# Designing an antibody Fv against a Synechococcus DUF1257 protein

The binder covered a mostly helical surface of a DUF1257 domain-containing protein from an unclassified Synechococcus. This surface combined exposed leucines, arginines and acidic side chains with a few loop residues.

Target sequence: MFDKAGIQTVSHLSILPTALTDLDRLASVLVAQGYRVEREGRLIGFAGESLRFDLKATSCAGIHFAWRRSASGPQLELIADLERQGASDTYQPRLQRILRLYALSQALDEVEASPALKDVCAC

Starting Fv: VH: QVQLVQSGGGLVQPGGSLRVSCAASGFTSGYSIMDWVRQAPGKGFEWVGRSLLLGNRVTTEYAASVRGRFTISRHTSEDLLYLELNTVKTEDTAVYFCARLVNGTATTSDDDDQVGIWGQGTMVTVSS VL: DIQMTQSPSSVSASVGDRVIITCRASQGIYDFLAWYQQKPGRAPRLLIYDARYLNSGVPSRFSGRGSGTEFTLTINSLQPEDFATYYCQQDDRAPWTFGGGTKVEIK

Backbone model:
């Protein structure tokens, strides 16, 4: 939240906790999904509010997602413009696809790390 | 130039096996998600399966009609995608396409033609 | 599985006509819908993705509309090269299913 001539609200930009911890995995999942990925920058809200991000994903349909590292732990926080992007019927389903691929990527690495599971088809 | 070039196919007897191949080139974001889709003569399309490459890991999904009989695999160092048709039936007769279907996410401005790309098709005929 | 139903199955039209093709999903798919054009003996060509966005190189006489379960492809002022079969494809969830096709023929 920014304070210029008064307290600028985060109503256009929301900071939401996530269970994600691996920024590089998230980036690779985003690239596999076809997003354009940008590291370290600032997200500018509709009212001019500005928040730093560690990772941003952009689509040609104007949908974007951004994350930053939490100040207090290993988790990533989602930076979202829920008033603008949440009005799109596809924001949540696209986010769910990203999260599913992240989980799948993590599970595939666990299968590779376990000799007993390497012969199992991950269909 | 983004291309999917197919090879293989032909005539096979019921219960037999056959491989169809797909060579990918020109993709700037790689070929992380690739599909096999078939079209029976005079009919519409049926999705056959998907190969998903995440980092160095490959996983696959199959349509119920082919699960357990068909296998999708990759040769990543040569950008090749394979479909092995095993225990084939006459209803497997179709033109088989490899494709990068719309993956429901996005394209970049330089990559507008990186999805919705199909190979030329390979005919597989299952006949006694 | 999500069934995709296209209508009509065929349409006879003249050059210059407006053609409207409808695609219905058996469950909500948001705007995760693509439209393809296929000419005989050829692979399909992507026209529209995400229900409404034109793929690169596709003429502006093509447009897509809809969300949820009901979608349309409109061809404004049909041209000779537009006589083909058109398919919708849902991209919400596996199995990735297609409509049965709409053949656009010369009247």
């Amino acid at each position: 939240m920014f304070d210029k001539a008064g307290i600028q609200t985060v109503s256009h930009l929301s900071i939401l906790p996530t269970a994600l911890t691996d920024l590089d995995r998230l980036a690779s999942v985003l690239v596999a999904q076809g997003y354009r990925v940008e590291r370290e920058g600032r997200l500018i809200g509709f009212a001019g509010e500005s928040l730093r991000f560690d990772l941003k994903a952009t689509s040609c349909a104007g949908i974007h997602f951004a994350w930053r590292r939490s100040a207090s732990g290993p988790q990533l926080e989602l930076i979202a413009d829920l008033e603008r992007q949440g009005a799109s019927d596809t924001y949540q389903p696209r986010l769910q696809r990203i999260l599913r691929l992240y989980a799948l990527s993590q599970a595939l690495d666990e299968v590779e790390a376990s000799p007993a599971l390497k012969d199992v088809c991950a269909c | 130039q983004v291309q999917l070039v197919q090879s293989g196919g032909g005539l096979v007897q019921p219960g037999g096996s056959l491989r169809v191949s797909c060579a990918a080139s020109g993709f700037t974001s790689g070929y992380s998600i690739m599909d096999w889709v078939r079209q029976a003569p005079g009919k519409g399309f049926e999705w056959v399966g998907r190969s998903l490459l995440l980092g160095n890991r490959v996983t696959t999904e199959y349509a119920a009609s082919v699960r357990g009989r068909f296998t999708i695999s990759r040769h990543t160092s040569e950008d090749l995608l394979y479909l092995e048709l095993n225990t084939v039936k006459t209803e497997d007769t179709a033109v088989y396409f490899c494709a990068r279907l719309v993956n429901g996410t996005a394209t970049t401005s330089d990559d507008d033609d990186q999805v919705g790309i199909w190979g030329q098709g390979t005919m597989v005929t299952v006949s006694s | 599985d999500i069934q995709m139903t296209q209508s009509p199955s065929s349409v006879s039209a003249s050059v210059g006509d407006r053609v409207i093709i409808t695609c219905r999903a058996s469950q909500g798919i948001y705007d995760f819908l693509a439209w393809y054009q296929q000419k005989p003996g050829r692979a399909p060509r992507l026209l529209i993705y995400d229900a409404r966005y034109l793929n690169s190189g596709v003429p502006s006489r093509f447009s897509g509309r809809g969300s949820g379960t009901e979608f349309t492809l409109t061809i404004n002022s049909l041209q000779p090269e537009d006589f083909a079969t058109y398919y919708c494809q849902q991209d919400d969830r596996a199995p990735w299913t297609f409509g049965g096709g709409t053949k656009v023929e010369i009247k």

All structures and outcomes here came from computational predictions assessed at the interface, and none was measured. Numbering is sequential along each chain. Binder residues are marked VH or VL, and all others belong to the target.

## 1. VH Leu52Asp/Ala106Gly and VL Tyr30Arg

VH Leu52 grazed the target's Leu101 and Leu104, VH Ala106 lay near Gln33 and Cys60, and VL Tyr30 rested on Asp89, Thr90 and Pro93. The variant underperformed the starting design by a wide margin in silico and gave no reliable pose. A charge beside the leucines may have been costly, but no single change could be blamed.

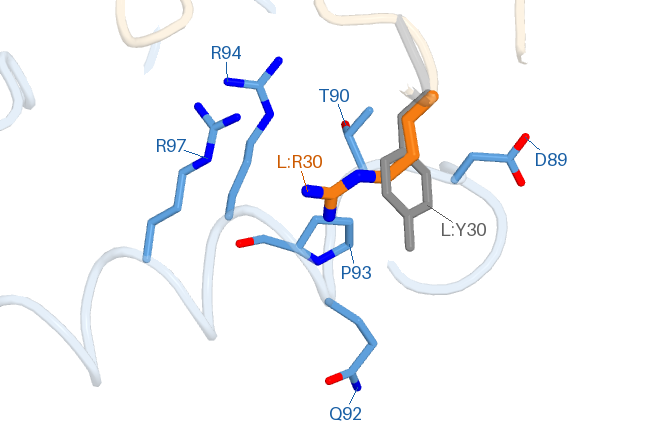
VL Tyr30Arg beside target Asp89, Thr90 and Pro93, with the old side chain gray, the new one orange and target residues blue. Here and below, any dashes link polar atoms that lie close in one sampled model; some don't hold up in repeat predictions, and the text doesn't count them.

## 2. VH Asn103Phe and VL Tyr49Lys

VH Asn103 only skimmed Ala32, Gln33 and Arg97, while the framework residue VL Tyr49 lay against Cys60. The computed result was about level with the start. The phenylalanine settled against Ala32, Gln33 and Leu101, but the lysine hardly reached Cys60, so a gain and a loss may have cancelled.

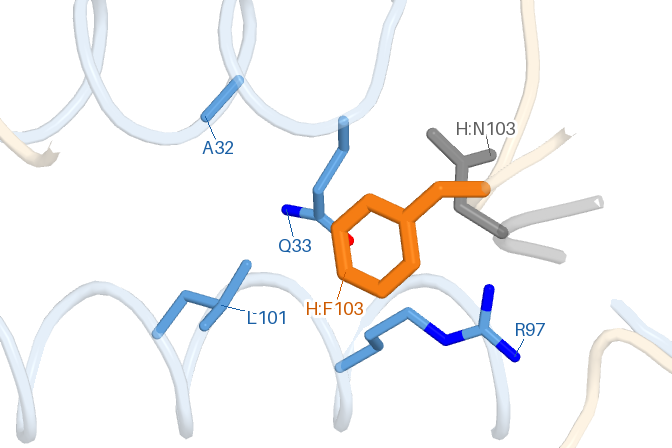
VH Asn103Phe with target Ala32, Gln33, Arg97 and Leu101.

## 3. VH Leu52His/Thr105Phe

VH Leu52 sat at the edge of Leu101 and Leu104, while VH Thr105 touched Gln33 and Tyr35 and hydrogen-bonded through its backbone to Arg94. In silico, the pair underperformed badly. No dependable pose emerged, perhaps because histidine was too polar for the leucines or phenylalanine too bulky for its site.

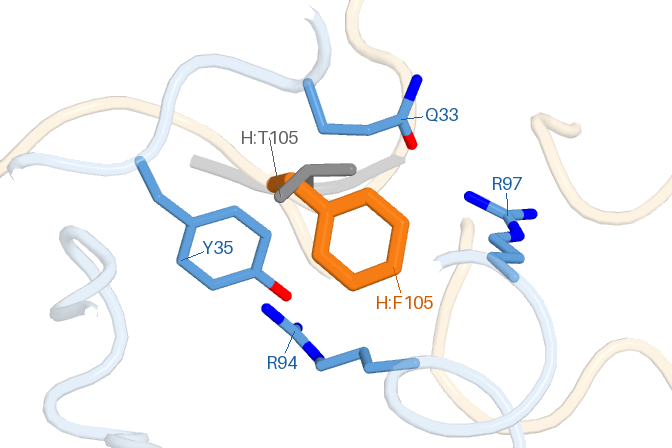
VH Thr105Phe near target Gln33, Tyr35 and Arg94.

## 4. VH Leu52Ile/Gly55Arg

In CDR-H2, VH Leu52 made only glancing contacts and VH Gly55 had no steady partner. This variant outperformed the start in silico and became the best design so far.

VH Ile52 now pressed against Leu104, and VH Leu54 gained Leu101, although VL Tyr49 lost its packing with Cys60. VH Arg55 formed a salt bridge with Asp109 and lay against Ser28 and the like-charged Arg25. A closer hydrophobic fit plausibly helped, but the two changes were not tested separately.

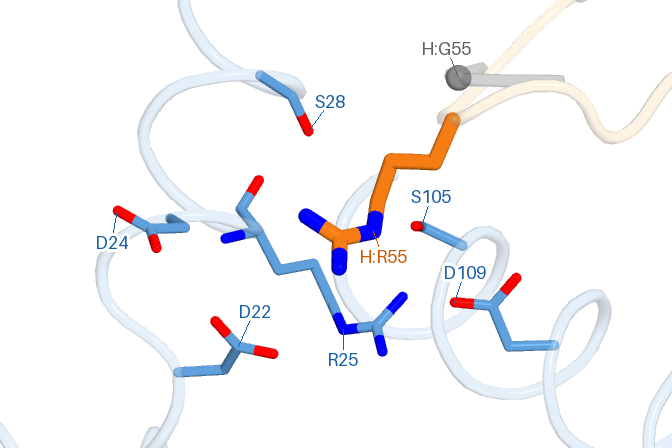
VH Gly55Arg among target Arg25, Ser28 and Asp109.

## 5. VH Arg55Gly/Gly104Ile/Thr105Ser

VH Arg55 contacted Arg25, Ser28 and Asp109, VH Gly104 brushed Arg94 and Arg97, and VH Thr105 hydrogen-bonded with Gln33 and Arg94. The variant roughly matched the best design so far in silico and was not kept.

The arginine's contacts vanished, but VH Ile104 packed against Gln33, Gly34 and Tyr35, and VH Ser105 bonded backbone to backbone with Cys60. These CDR-H3 contacts may have offset the loss.

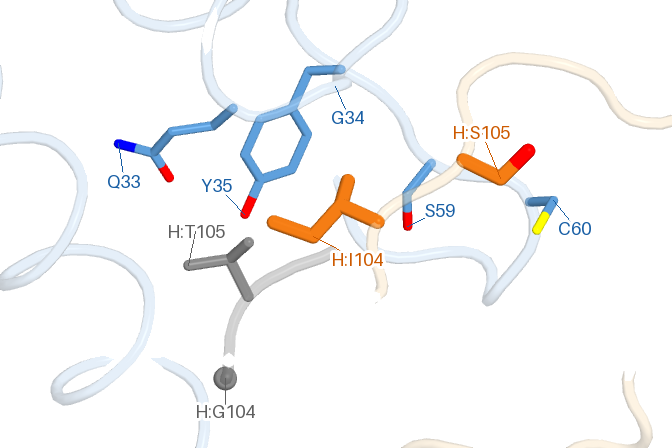
VH Gly104Ile/Thr105Ser with target Gln33, Gly34, Tyr35 and Cys60.

## 6. VH Gly104Ala

VH Gly104 made marginal contact with Arg94 and Arg97. Adding a methyl group left the computed performance essentially unchanged. Alanine touched the same arginines just as lightly.

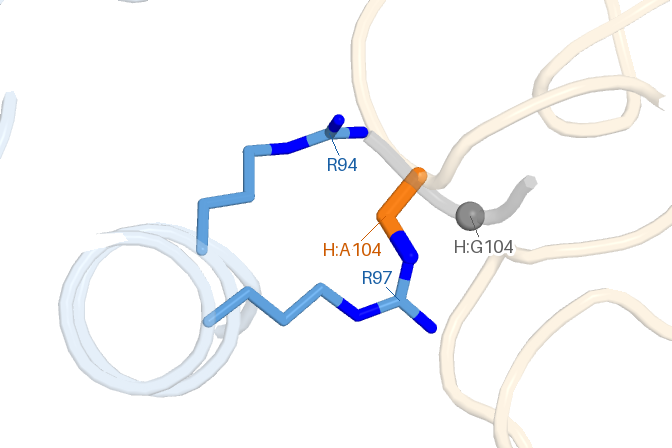
VH Gly104Ala beside target Arg94 and Arg97.

## 7. VH Gly104Pro

The same glycine, at the fringe of Arg94 and Arg97, became proline. This change outperformed the best design so far in silico and was carried forward.

Proline only grazed Gly34 and Cys60. VL Tyr49 regained Cys60, while VH Leu54 lost Leu104 and VL Asp92 lost its salt bridge with Arg97. These contacts did not explain the gain, though a change in loop shape may have contributed.

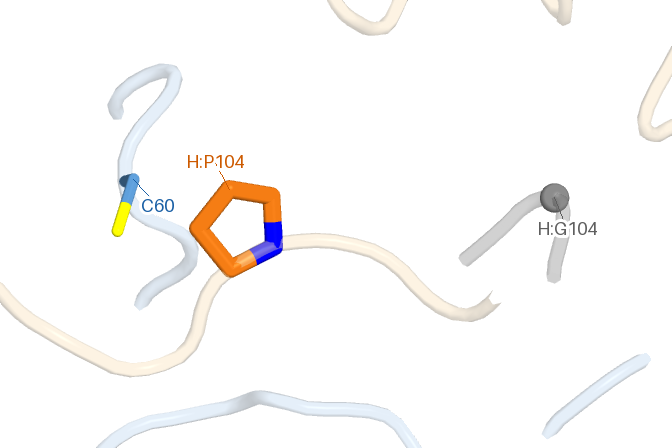
VH Gly104Pro near target Cys60.

## 8. VH Ser32Thr

VH Ser32 in CDR-H1 sat against the target's Ala32. With threonine there, the design underperformed in silico. The new residue scarcely met Ala32, VH Ile52 lost Leu104, and VL Tyr30 lost Asp89 and Thr90, although VH Arg55 gained Ser28. The extra methyl group may have nudged the binder out of its close fit.

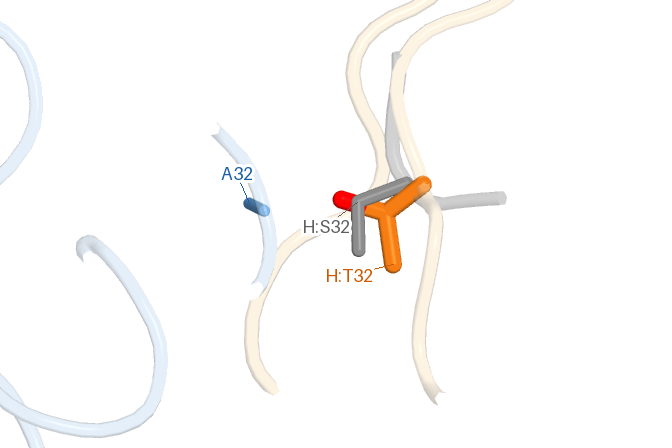
VH Ser32Thr beside target Ala32.

## 9. VH Tyr31Asn

VH Tyr31 had no lasting contact with the target. Its replacement performed about equally in silico and was not kept. Asparagine lay against Ser28, Val31 and Ala32, while VH Arg55 gained Ser28 but lost its bridge to Asp109, possibly an even trade.

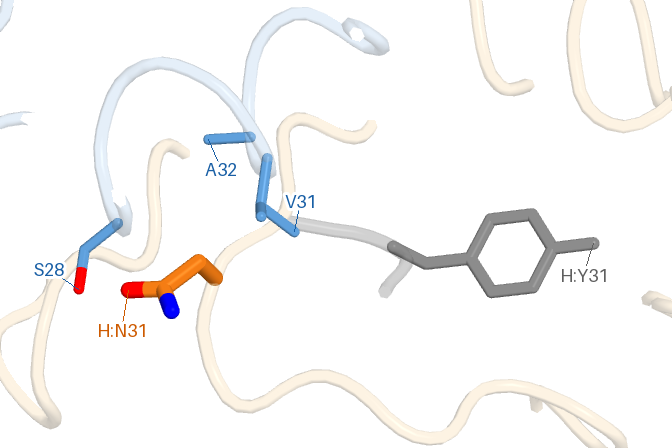
VH Tyr31Asn with target Ser28, Val31 and Ala32.

## 10. VH Arg55Ser/Pro104Gly and VL Asp91Glu

VH Arg55 touched Arg25 and paired with Asp109, VH Pro104 skimmed Gly34 and Cys60, and VL Asp91 held Arg97 by a salt bridge and a backbone hydrogen bond. The combination greatly underperformed in silico.

Serine made only faint contacts, glutamate kept just the backbone bond, and VH Ile52 lost Leu104. New backbone bonds from VH Gly104 to Arg94 and Arg97 did not compensate. Undoing the proline and losing the salt bridges could each have contributed.

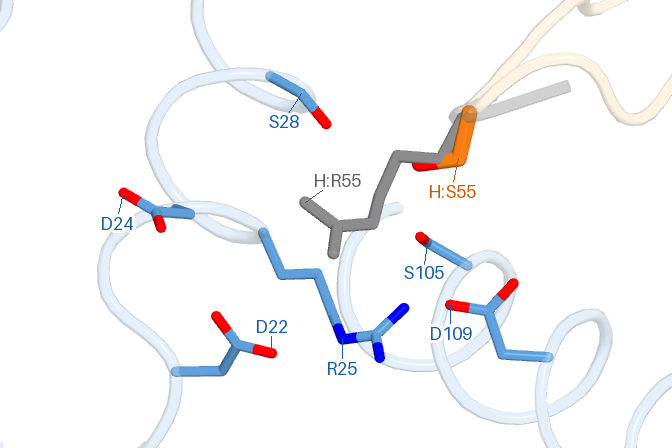
VH Arg55Ser among target Arg25, Ser28, Ser105 and Asp109.

## 11. VH Leu54Trp

VH Leu54 nestled against Leu101 and Ser105. The tryptophan variant underperformed the best design so far in silico.

The ring reached Arg25, Ser28, Ser105 and Leu108 and hydrogen-bonded to Asp109 and the Ser105 backbone. The pose shifted, bringing VH Tyr31 into contact and taking VH Arg55 off Arg25. Tryptophan was probably too large for the leucine's place, despite its new contacts.

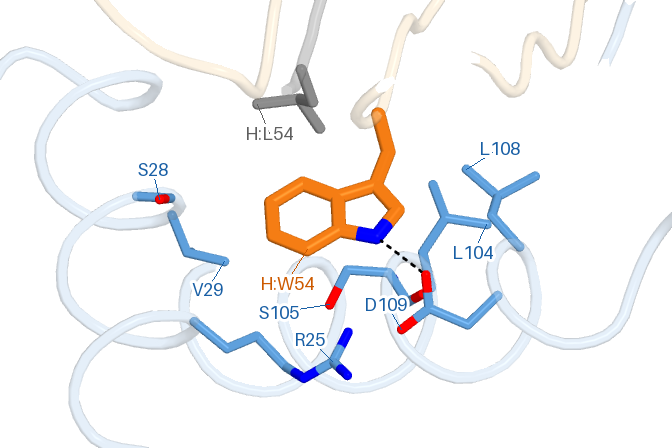
VH Leu54Trp with target Arg25, Ser28, Ser105, Leu108 and Asp109.

## 12. VH Arg55Phe and VL Tyr30Phe/Asp31Val

VH Arg55 and VL Asp31 formed salt bridges with Asp109 and Arg94 respectively, and VL Tyr30 covered Asp89, Thr90 and Pro93. In silico this variant underperformed severely, and it could not be placed with confidence. Removing both charge pairs at once was a plausible cause.

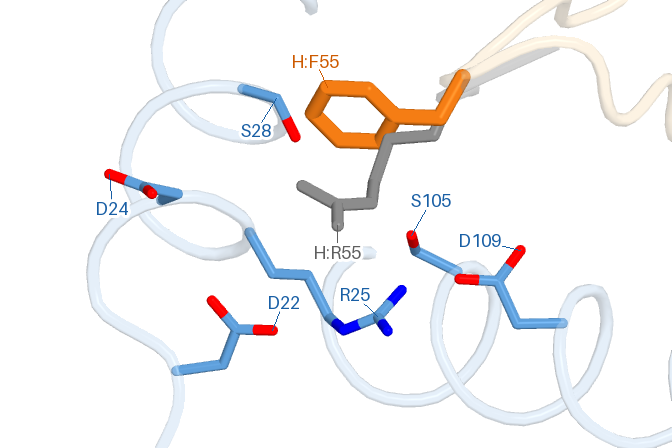
VH Arg55Phe near target Arg25, Ser28 and Asp109.

## 13. VH Thr59Ser/Pro104Lys

VH Thr59 leaned on Leu104 and Leu108, while VH Pro104 lightly touched Gly34 and Cys60. The outcome was a near tie in silico, and neither change was kept.

Serine retained both leucine contacts, suggesting that the methyl group was dispensable, and lysine merely brushed Gly34. VH Ile52 gained Leu101 and VH Thr105 engaged Ser59 and Cys60, perhaps balancing the loss of the proline and the VH Arg55 salt bridge.

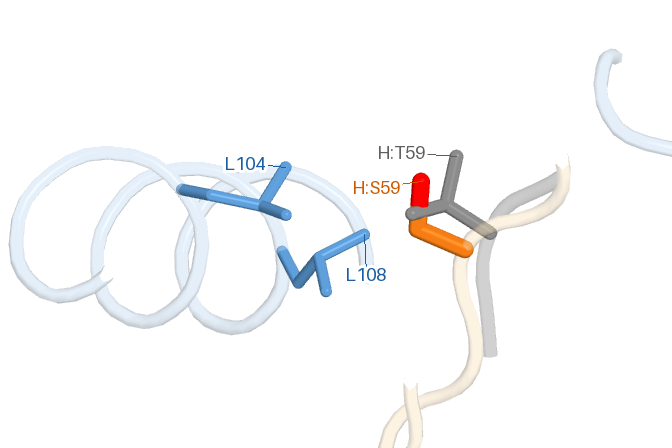
VH Thr59Ser beside target Leu104 and Leu108.

## 14. VH Ser32Val/Arg57Glu and VL Tyr53Ile

VH Ser32 touched Ala32, VL Tyr53 touched Ala61, and VH Arg57 lay along Leu108 and Glu112 while pairing with Asp109. Together the changes underperformed heavily in silico, leaving no trustworthy pose. Glutamate was probably repelled by Asp109 and Glu112, though valine, branched like the earlier threonine, may also have hurt.

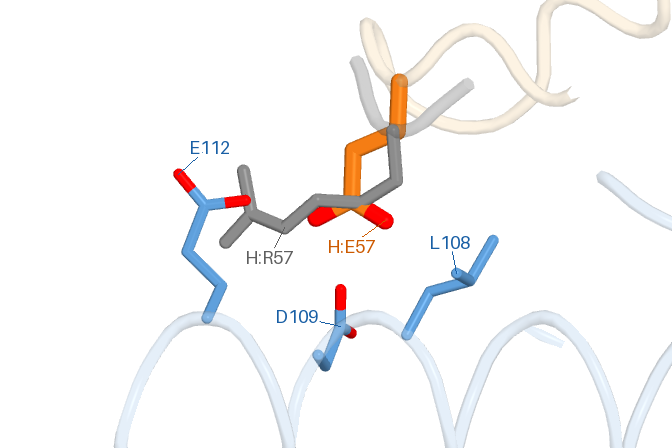
VH Arg57Glu with target Leu108, Asp109 and Glu112.

## 15. VH Tyr31Asn/Leu53Ser/Thr107Ser

VH Tyr31 and VH Leu53 had no steady target partners, and VH Thr107 just reached Arg36. The variant outperformed the best design so far in silico, and all three changes were kept.

VH Asn31 rested on Ser28 and Val31, VH Leu54 regained Leu104, and VH Arg55 traded its Asp109 bridge for contact with Ser28. Neither serine made steady contact. Since the asparagine alone had been neutral, one or both serines probably contributed indirectly.

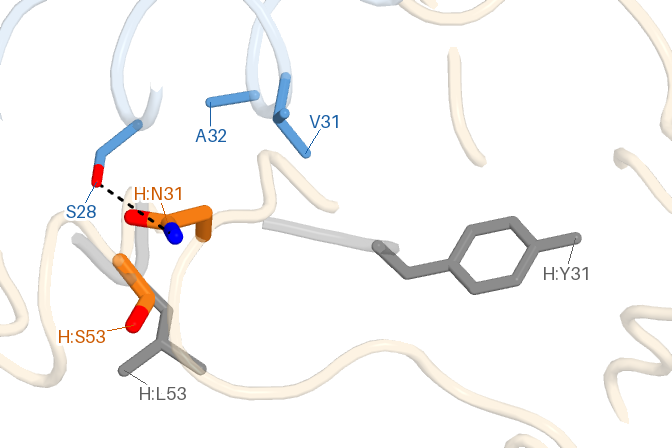
VH Tyr31Asn/Leu53Ser with target Ser28, Val31 and Ala32.

## The resulting design and what the target favored

Variant 15 was the overall best and far outperformed the start in silico, with a confidently predicted interface. It carried VH Tyr31Asn/Leu52Ile/Leu53Ser/Gly55Arg/Gly104Pro/Thr107Ser and an unchanged VL.

Final Fv: VH: QVQLVQSGGGLVQPGGSLRVSCAASGFTSGNSIMDWVRQAPGKGFEWVGRSISLRNRVTTEYAASVRGRFTISRHTSEDLLYLELNTVKTEDTAVYFCARLVNPTASTSDDDDQVGIWGQGTMVTVSS VL: DIQMTQSPSSVSASVGDRVIITCRASQGIYDFLAWYQQKPGRAPRLLIYDARYLNSGVPSRFSGRGSGTEFTLTINSLQPEDFATYYCQQDDRAPWTFGGGTKVEIK

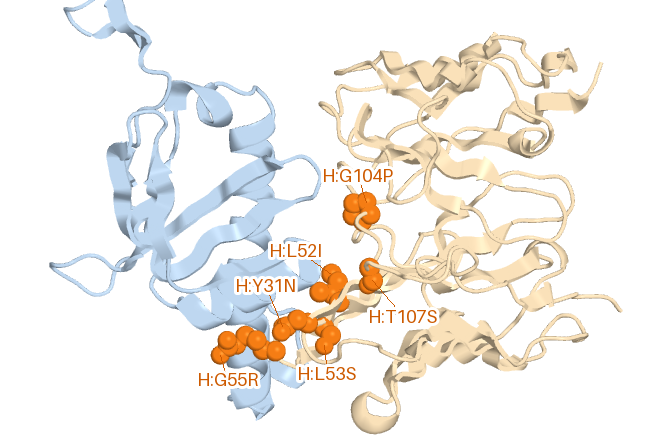
The whole final complex, with the target pale blue, the binder pale orange and side chains that differ from the start as orange spheres.

The predictions favored medium-sized hydrophobic residues, VH Ile52 and VH Leu54, against the Leu101 and Leu104 patch, with threonine or serine at VH 59 beside Leu108. They also favored complementary charges: VH Arg57 at Asp109, VL Asp31 and VL Asp50 at Arg94, and VL Asp91 at Arg97. The aromatic VL Tyr30 and VL Phe32 covered the surface around Pro93. Proline was preferred to glycine at VH 104, while the VH Arg55 salt bridge appeared dispensable.

The clearest things to avoid were added bulk at VH 32 and tryptophan at VH 54. Polar residues at VH 52, an acid at VH 57 and loss of the VL Asp31 or VL Asp91 salt bridges also looked unfavorable, though each was tried only alongside other changes.